User: The target is a four helix bundle protein from Croceivirga radicis, and the binder is a nanobody.

Target sequence: MSSQAYSNLPVYQKSLALKDLSAAVAHYFAKDYSNYKLSRTASLRDVIANSLITDTSLIIASIENASNATCSASRARNASQINIIIRNLLSYCNGLEKDGVKEREYLNLLRFELKAFRKSFKVWRKSILK

Starting nanobody: EVQLQASGGGFVQPGGSLRLSCAASGAGVSELDSGWFRQAPGKEREFVSAIFYNLGNFHYYADSVKGRFTISRDNSKNTVYLQMNSLRAEDTATYYCAWGVPLSNLDDYQYWGQGTQVTVSS

Folding the sequences together gives this model.
């Protein structure tokens, strides 16, 4: 199986690290799901946990799509999507804090990894939007 | 009260290996996060690696050590280890183990061990 050129990009490697951490954090904050009676509505923490997983997967897909894109408009759309997701991930951390999560250290770890990802993303975005 | 005993430092040539150990004693230590930091002379203490117990034993590494260092933990001995391979001169530092939840941005844990010196020199 041949390797895709994007698999060695720092932004791609950081997106994998961000996804792995986001999944661990999501699992931690959603652990009460199985102990609670089946609810007709998901709690804020359950919604955020699912969003952490799906949004970080979408970042990875967007990097792949932009790397395979043949036109600059498509690359720009995928880069814009990633930027929106970065804002959403920060919003999720803030939402958990406002919901009273006491384990702020795991949110701060996620913020730290997100900041590292964003730094790599900015460098990569410049390279694909010429 | 948590007490930490760190060991395993020493002198090694570039490319060599060392294994650090940090045994924790006290109530509740088996349920705490644990990790390693280092401080070189004239520099600020920096994060090396951690195992986050509450995140399903998620193993986390600083970029500068990924692929060379491996953190592990033996819960029957309440001991965290740092296997350091492919050592470089820039790895020379006093290594500190830490236990508990991080209080801020990976910089501050509740409990700290005494340092153990690692020196990488040809």
């Amino acid at each position: 199986m041949s390797s895709q050129a994007y698999s060695n990009l720092p932004v791609y490697q950081k997106s994998l690290a961000l996804k792995d951490l986001s999944a661990a954090v999501a699992h931690y904050f959603a652990k009460d799901y199985s102990n609670y009676k089946l609810s007709r509505t998901a709690s804020l923490r359950d919604v955020i946990a699912n969003s952490l997983i799906t949004d970080t997967s979408l970042i990875i897909a967007s990097i792949e799509n932009a790397s395979n894109a043949t036109c600059s408009a498509s690359r720009a759309r995928n880069a814009s999507q990633i930027n929106i997701i970065i804002r959403n991930l920060l919003s999720y951390c803030n939402g958990l804090e406002k919901d009273g999560v006491k384990e702020r250290e795991y949110l701060n770890l996620l913020r730290f990894e997100l900041k590292a990802f964003r730094k790599s993303f900015k460098v990569w975005r410049k390279s694909i939007l010429k | 009260e948590v007490q930490l005993q760190a060991s395993g430092g020493g002198f090694v040539q570039p490319g060599g290996s060392l294994r650090l150990s940090c045994a924790a004693s006290g109530a509740g230590v088996s349920e705490l996060d644990s990790g390693w930091f280092r401080q070189a002379p004239g520099k600020e203490r920096e994060f090396v690696s951690a195992i986050f117990y509450n995140l399903g034993n998620f193993h986390y590494y600083a970029d500068s050590v990924k692929g060379r260092f491996t953190i592990s933990r033996d819960n029957s001995k309440n001991t965290v280890y740092l296997q350091m391979n492919s050592l470089r001169a820039e790895d020379t530092a006093t290594y500190y183990c830490a236990w508990g939840v991080p209080l801020s941005n990976l910089d501050d844990y509740q409990y700290w061990g005494q340092g153990t010196q690692v020196t990488v020199s040809s």

How does this design sit on the target?

Reply: It lies against the target's helices. Numbering each chain sequentially, CDR2 residues F52, N54, L55 and F58 cover a largely hydrophobic patch including target L21, A24, V25, Y28, Y106 and L109, while CDR3 meets target E105 and L109. Binder D33 and Y60 hydrogen-bond to target Y106 and E113 respectively, and binder D63 forms a salt bridge with target K14. All structures and outcomes here come from computation, not laboratory measurement.

User: What does N105G do?

Reply: It ranks about the same. In CDR3, N105 only grazes target N108, and glycine makes no lasting contact, so there seems little to lose. The starting sequence remains the working design.

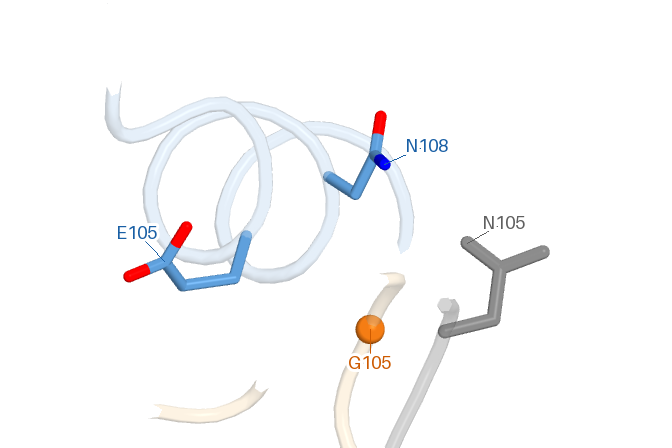
N105G near target E105 and N108, with the old side chain gray, the new residue orange and target residues blue. Here and below, any dashes link polar atoms that lie close in one sampled model; the text goes by what most predictions agree on, which may be fewer bonds.

User: How about F58Y+P102K?

Reply: The prediction is essentially unchanged, and neither mutation is kept. Binder F58 rests against target D20, L21 and A24, while tyrosine misses A24. In CDR3, lysine only brushes target E105, where proline sat closely. The binder's links to target E113 and K14 also go, and the contacts don't explain why these losses are tolerated.

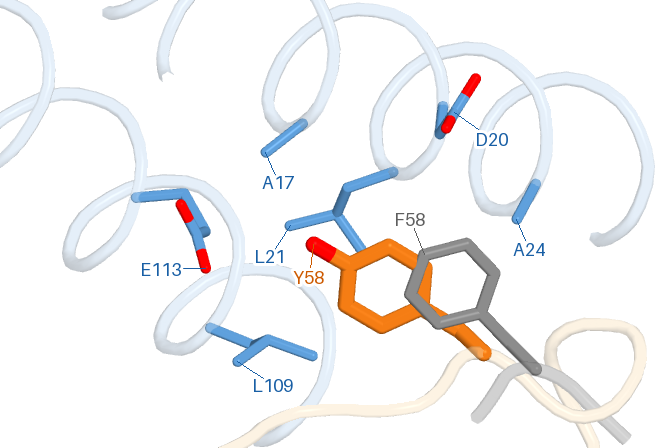
F58Y with target D20, L21 and A24.

User: And N54K+N105G?

Reply: This variant ranks better and becomes the working design. Like the asparagine, binder K54 lies against target Y28 and Y106, but it trades a hydrogen bond to Y106 for a salt bridge with target E103. Since N105G alone changes little, the gain probably comes from lysine, whose long chain can cross aromatic rings to reach an acid.

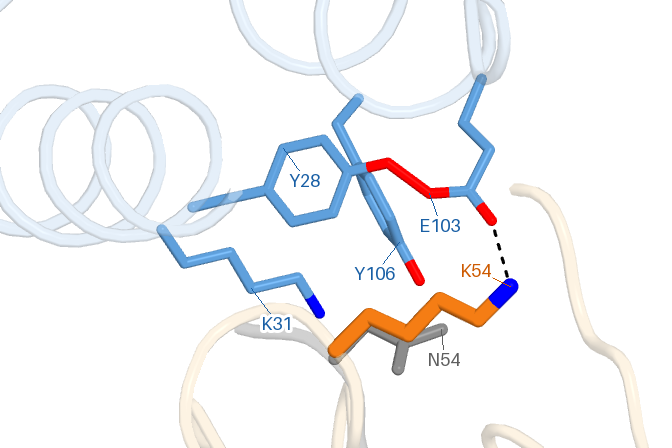
N54K among target Y28, K31, E103 and Y106.

User: What happens with L55E+F58M?

Reply: It is expected to be a far weaker binder and is dropped. Binder L55 normally nestles among target A24, V25, Y28 and Y106, beside the patch F58 covers. The variant cannot be placed reliably, so its contacts are unknown. Burying a charge there is plausibly costly, but losing the aromatic ring may matter too.

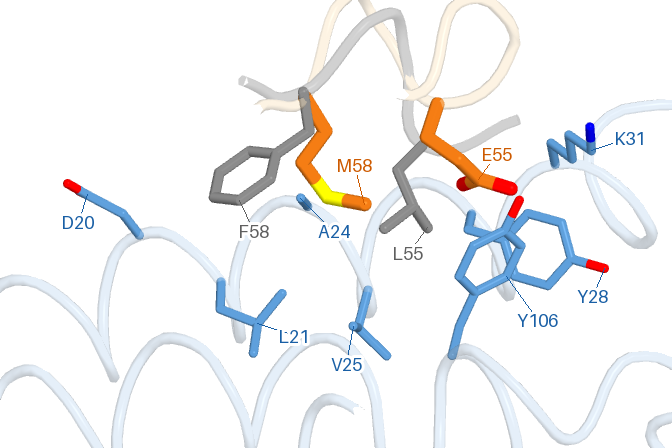
L55E+F58M laid onto the earlier design's pose, near target L21, A24, Y28 and Y106.

User: What about G28T?

Reply: It makes no appreciable difference and is not kept. This CDR1 position has no persistent contact with the target as either glycine or threonine.

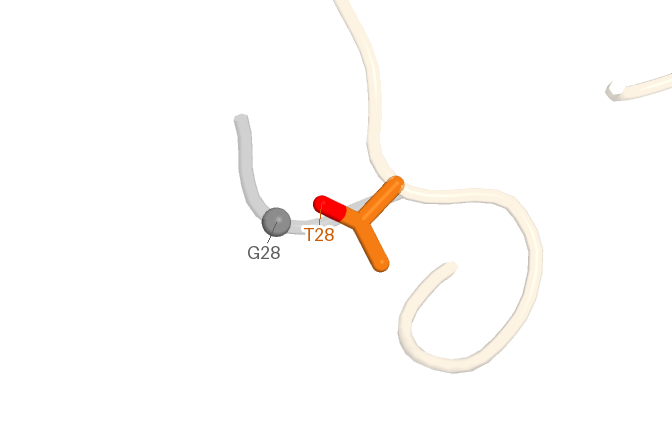
G28T, with no target residue close enough to draw.

User: How does F58V fare?

Reply: It ranks far worse, so phenylalanine stays. No dependable pose emerges, but this single mutation shows that binder position 58 matters. Valine is hydrophobic too, yet probably too short to replace the ring across target D20, L21 and A24.

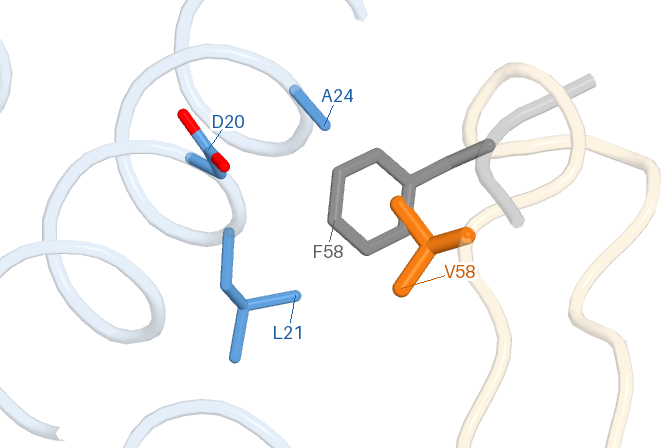
F58V beside target D20, L21 and A24.

User: And V101K?

Reply: This mutation is expected to help, and it joins the working design. CDR3's V101 touches target E105 in the starting model, but no longer does so consistently by this stage. Lysine lies against E105. Its reach and positive charge plausibly suit that acidic spot, although no salt bridge is modelled.

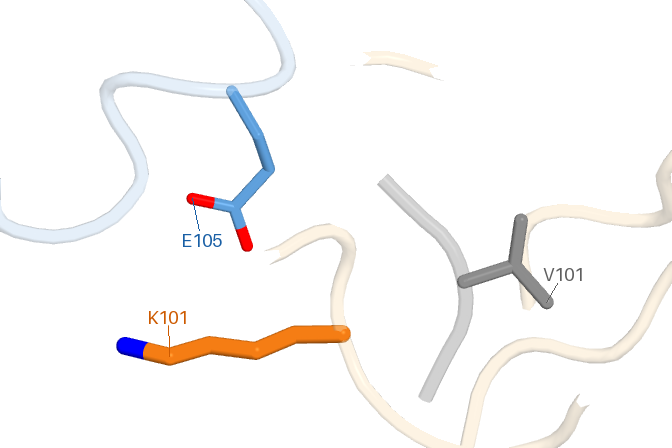
V101K beside target E105, with the old binder laid onto the new pose.

User: What does L55Y+K101Y do?

Reply: It comes out far behind in the prediction and is discarded. Its placement is too uncertain to assign contacts. Tyrosine might crowd leucine's site between target V25, Y28 and Y106, and K101Y removes the positive charge beside target E105. Either could be responsible.

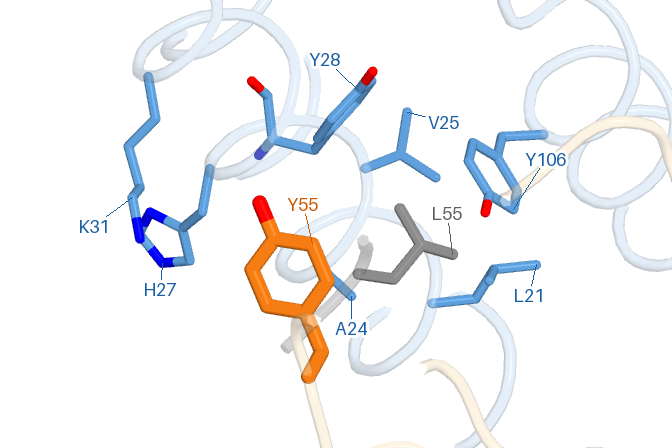
L55Y laid onto the earlier design's pose, among target A24, V25, Y28 and Y106.

User: How about D107N?

Reply: The ranking holds about level, and the working design is unchanged. Neither residue at this CDR3 position engages the target, so its charge appears unimportant.

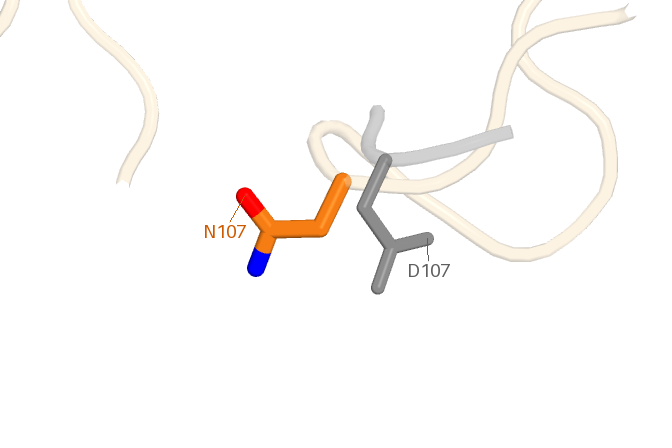
D107N, with no target residue within drawing distance.

User: What happens with F58Y+S104G?

Reply: The modelled interface deteriorates, so both are left out. Binder Y58 again misses target A24, while CDR3 position 104 has no regular contact before or after. Binder L103 gains target E105, but binder F52 leaves target Y106, and the salt bridges to target E103 and K14 disappear. The cost cannot be assigned to one mutation.

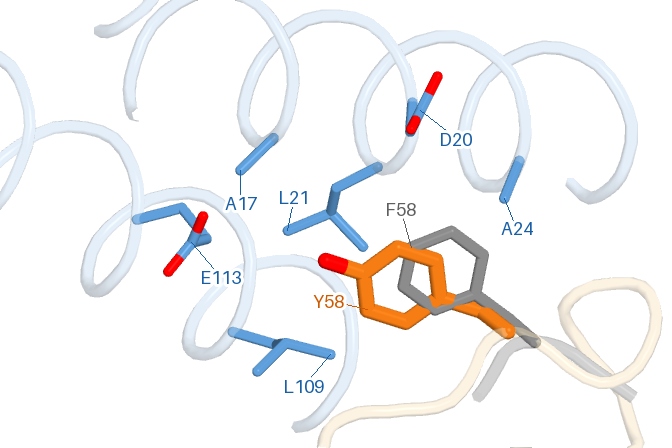
F58Y near target A17, D20, L21 and A24.

User: And D33N+D108G?

Reply: This variant comes out ahead in the prediction and becomes the working design. In CDR1, D33's hydrogen bond to target Y106 gives way to glancing contacts with target E105 and Y106. Binder position 108, in CDR3, has no stable contact either way. Nearby, binder L103 gains a backbone hydrogen bond with target N108, and binder L106 reaches target F112. However, binder K54 loses target E103 and Y106, and the salt bridge to target K14 goes.

These mixed changes don't clearly explain the gain. Removing two negative charges may ease repulsion from this acidic face, or glycine may let CDR3 settle differently.

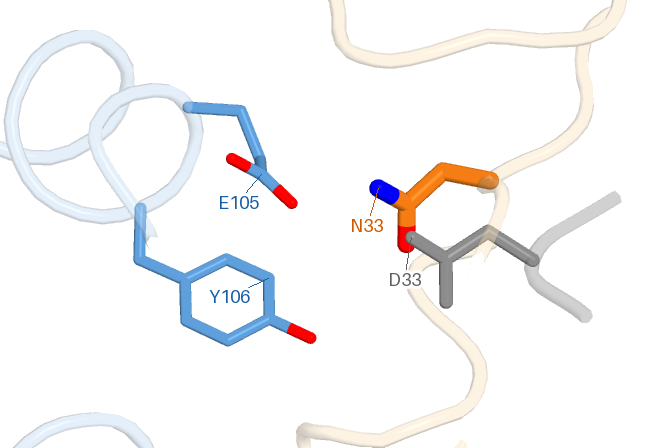
D33N beside target E105 and Y106.

User: What about L55W+S104Q?

Reply: The pair is expected to hurt badly and is not adopted. Binder W55 reaches target F29 and E103 but gives up leucine's contact with A24, and binder position 104 loses a faint touch on target F112. Binder N33 gains a hydrogen bond to target Y106, while binder L106 comes off target L109. Tryptophan's bulk may shift the fit, though S104Q could contribute.

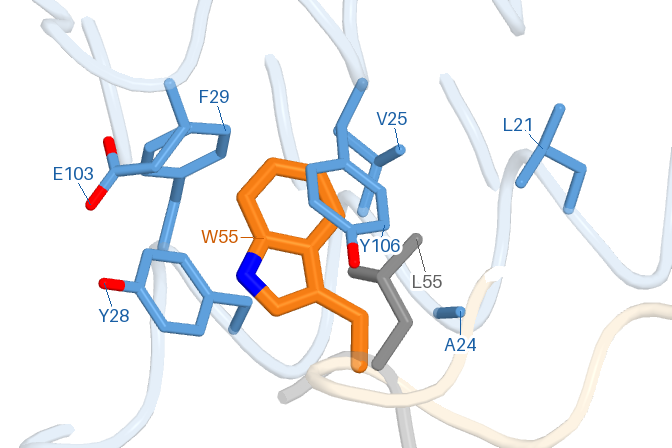
L55W among target A24, V25, Y28, F29, E103 and Y106.

User: How does F58Y+L106F fare?

Reply: It ranks worse, and the working design stands. In CDR3, phenylalanine meets target L109 and F112 just as leucine does, while binder Y58 once more lacks target A24. That loss is a possible cause, but it also occurs in the neutral F58Y+P102K variant, so L106F may share responsibility.

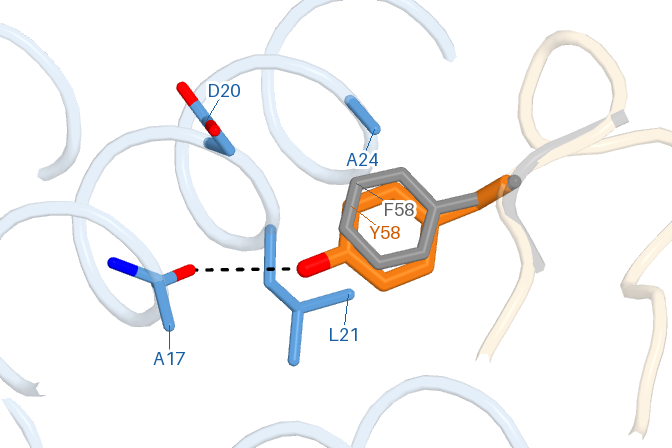
F58Y alongside target A17, D20, L21 and A24.

User: What does G105V+Q110D do?

Reply: The modelled interface deteriorates sharply, and neither is retained. Binder G105 skims target N108, L109 and F112. Valine presses against the latter two, and binder L106 loses target L109, suggesting that the neighbours compete for room. Binder position 110, also in CDR3, makes no sustained contact, although its added negative charge could matter.

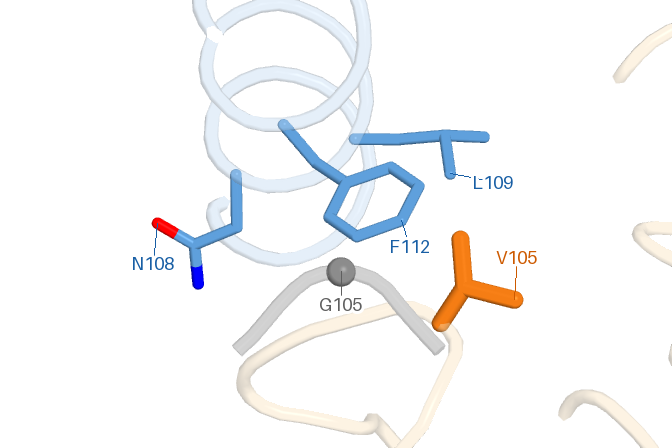
G105V facing target N108, L109 and F112.

User: And G105M?

Reply: This is expected to be a much weaker binder, so glycine stays. Methionine occupies target L109 and F112, and binder L106 loses both. With no accompanying mutation, this supports the idea that a hydrophobic side chain at binder position 105 displaces a more useful contact.

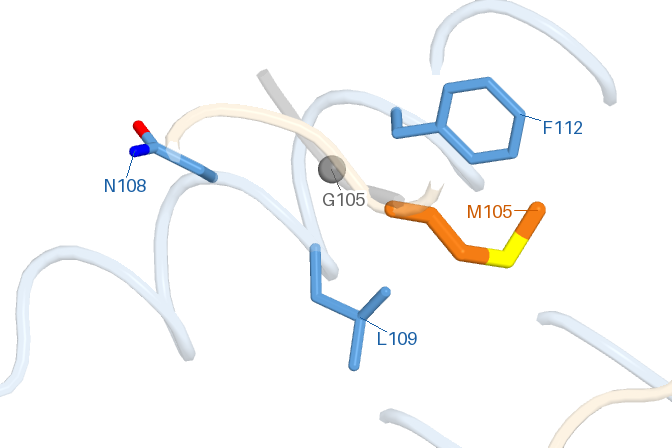
G105M next to target N108, L109 and F112.

User: How about L55V+F58Y?

Reply: It falls far behind in the prediction and is set aside. The shorter V55 loses target V25. Binder Y58 loses target A24 but hydrogen-bonds to the backbone of target A17. Binder N33 also bonds to target Y106, and framework Y60 reaches target F112. These additions apparently cannot make up for poorer coverage of the hydrophobic patch.

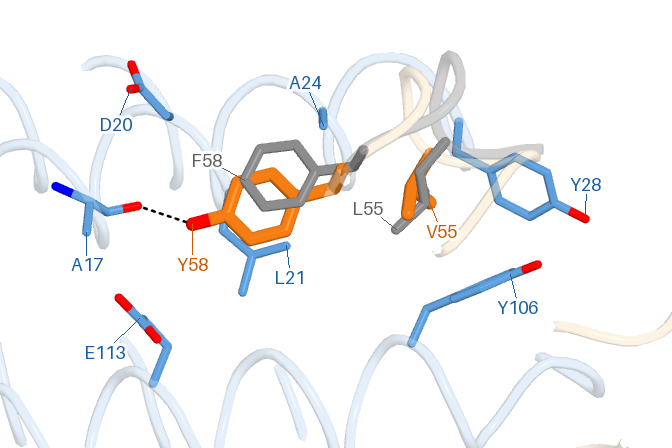
L55V+F58Y with target A17, D20, L21, A24, Y28 and Y106.

User: What happens with N57G+L103I?

Reply: It roughly ties with the working design and is not carried forward. CDR2 position 57 holds no contact in either form. Binder position 103 keeps its backbone hydrogen bond with target N108, which presumably explains why the side-chain swap matters little.

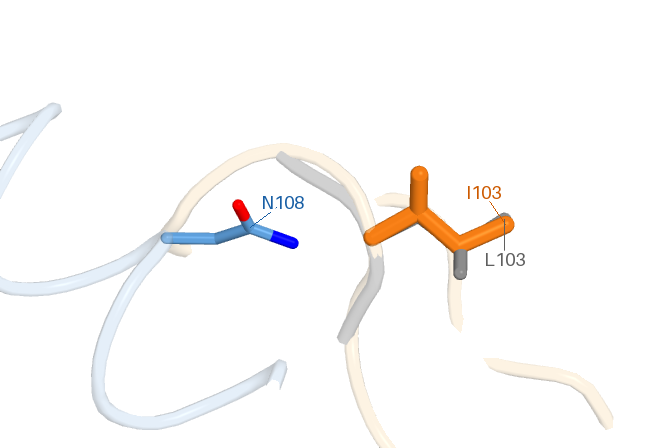
L103I beside target N108.

User: Which design is best overall?

Reply: The one carrying D33N+N54K+V101K+N105G+D108G, which ranks far better than the start and has a confidently predicted interface.

Final sequence: EVQLQASGGGFVQPGGSLRLSCAASGAGVSELNSGWFRQAPGKEREFVSAIFYKLGNFHYYADSVKGRFTISRDNSKNTVYLQMNSLRAEDTATYYCAWGKPLSGLDGYQYWGQGTQVTVSS

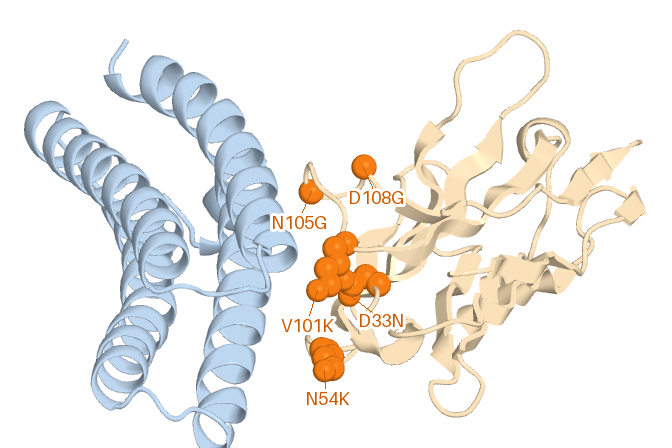
The whole final complex, with the target pale blue, the binder pale orange and side chains that differ from the start as orange spheres.

User: So what does this target want from a binder?

Reply: The predictions favor closely fitted hydrophobic side chains in CDR2: leucine at 55 against target A24, V25, Y28 and Y106, and phenylalanine at 58 across target D20, L21 and A24. Binder F52 and L106 extend that cover over target L109 and F112, with glycine at 105 apparently leaving them room. Around this core, binder Y60 hydrogen-bonds to target E113, and binder L103 makes a backbone hydrogen bond with target N108.

They also favor a more positive binder facing this acidic surface, with lysines at 54 and 101 and the aspartates at 33 and 108 removed together, though no particular salt bridge appears essential.

They disfavor shrinking binder F58 to valine or putting a bulky hydrophobic residue at 105. Tyrosine at 58 never comes out ahead, and every variant replacing L55 ranks far worse, although each of those carries a second mutation. Above all, they argue against adding contacts at the expense of the existing hydrophobic fit.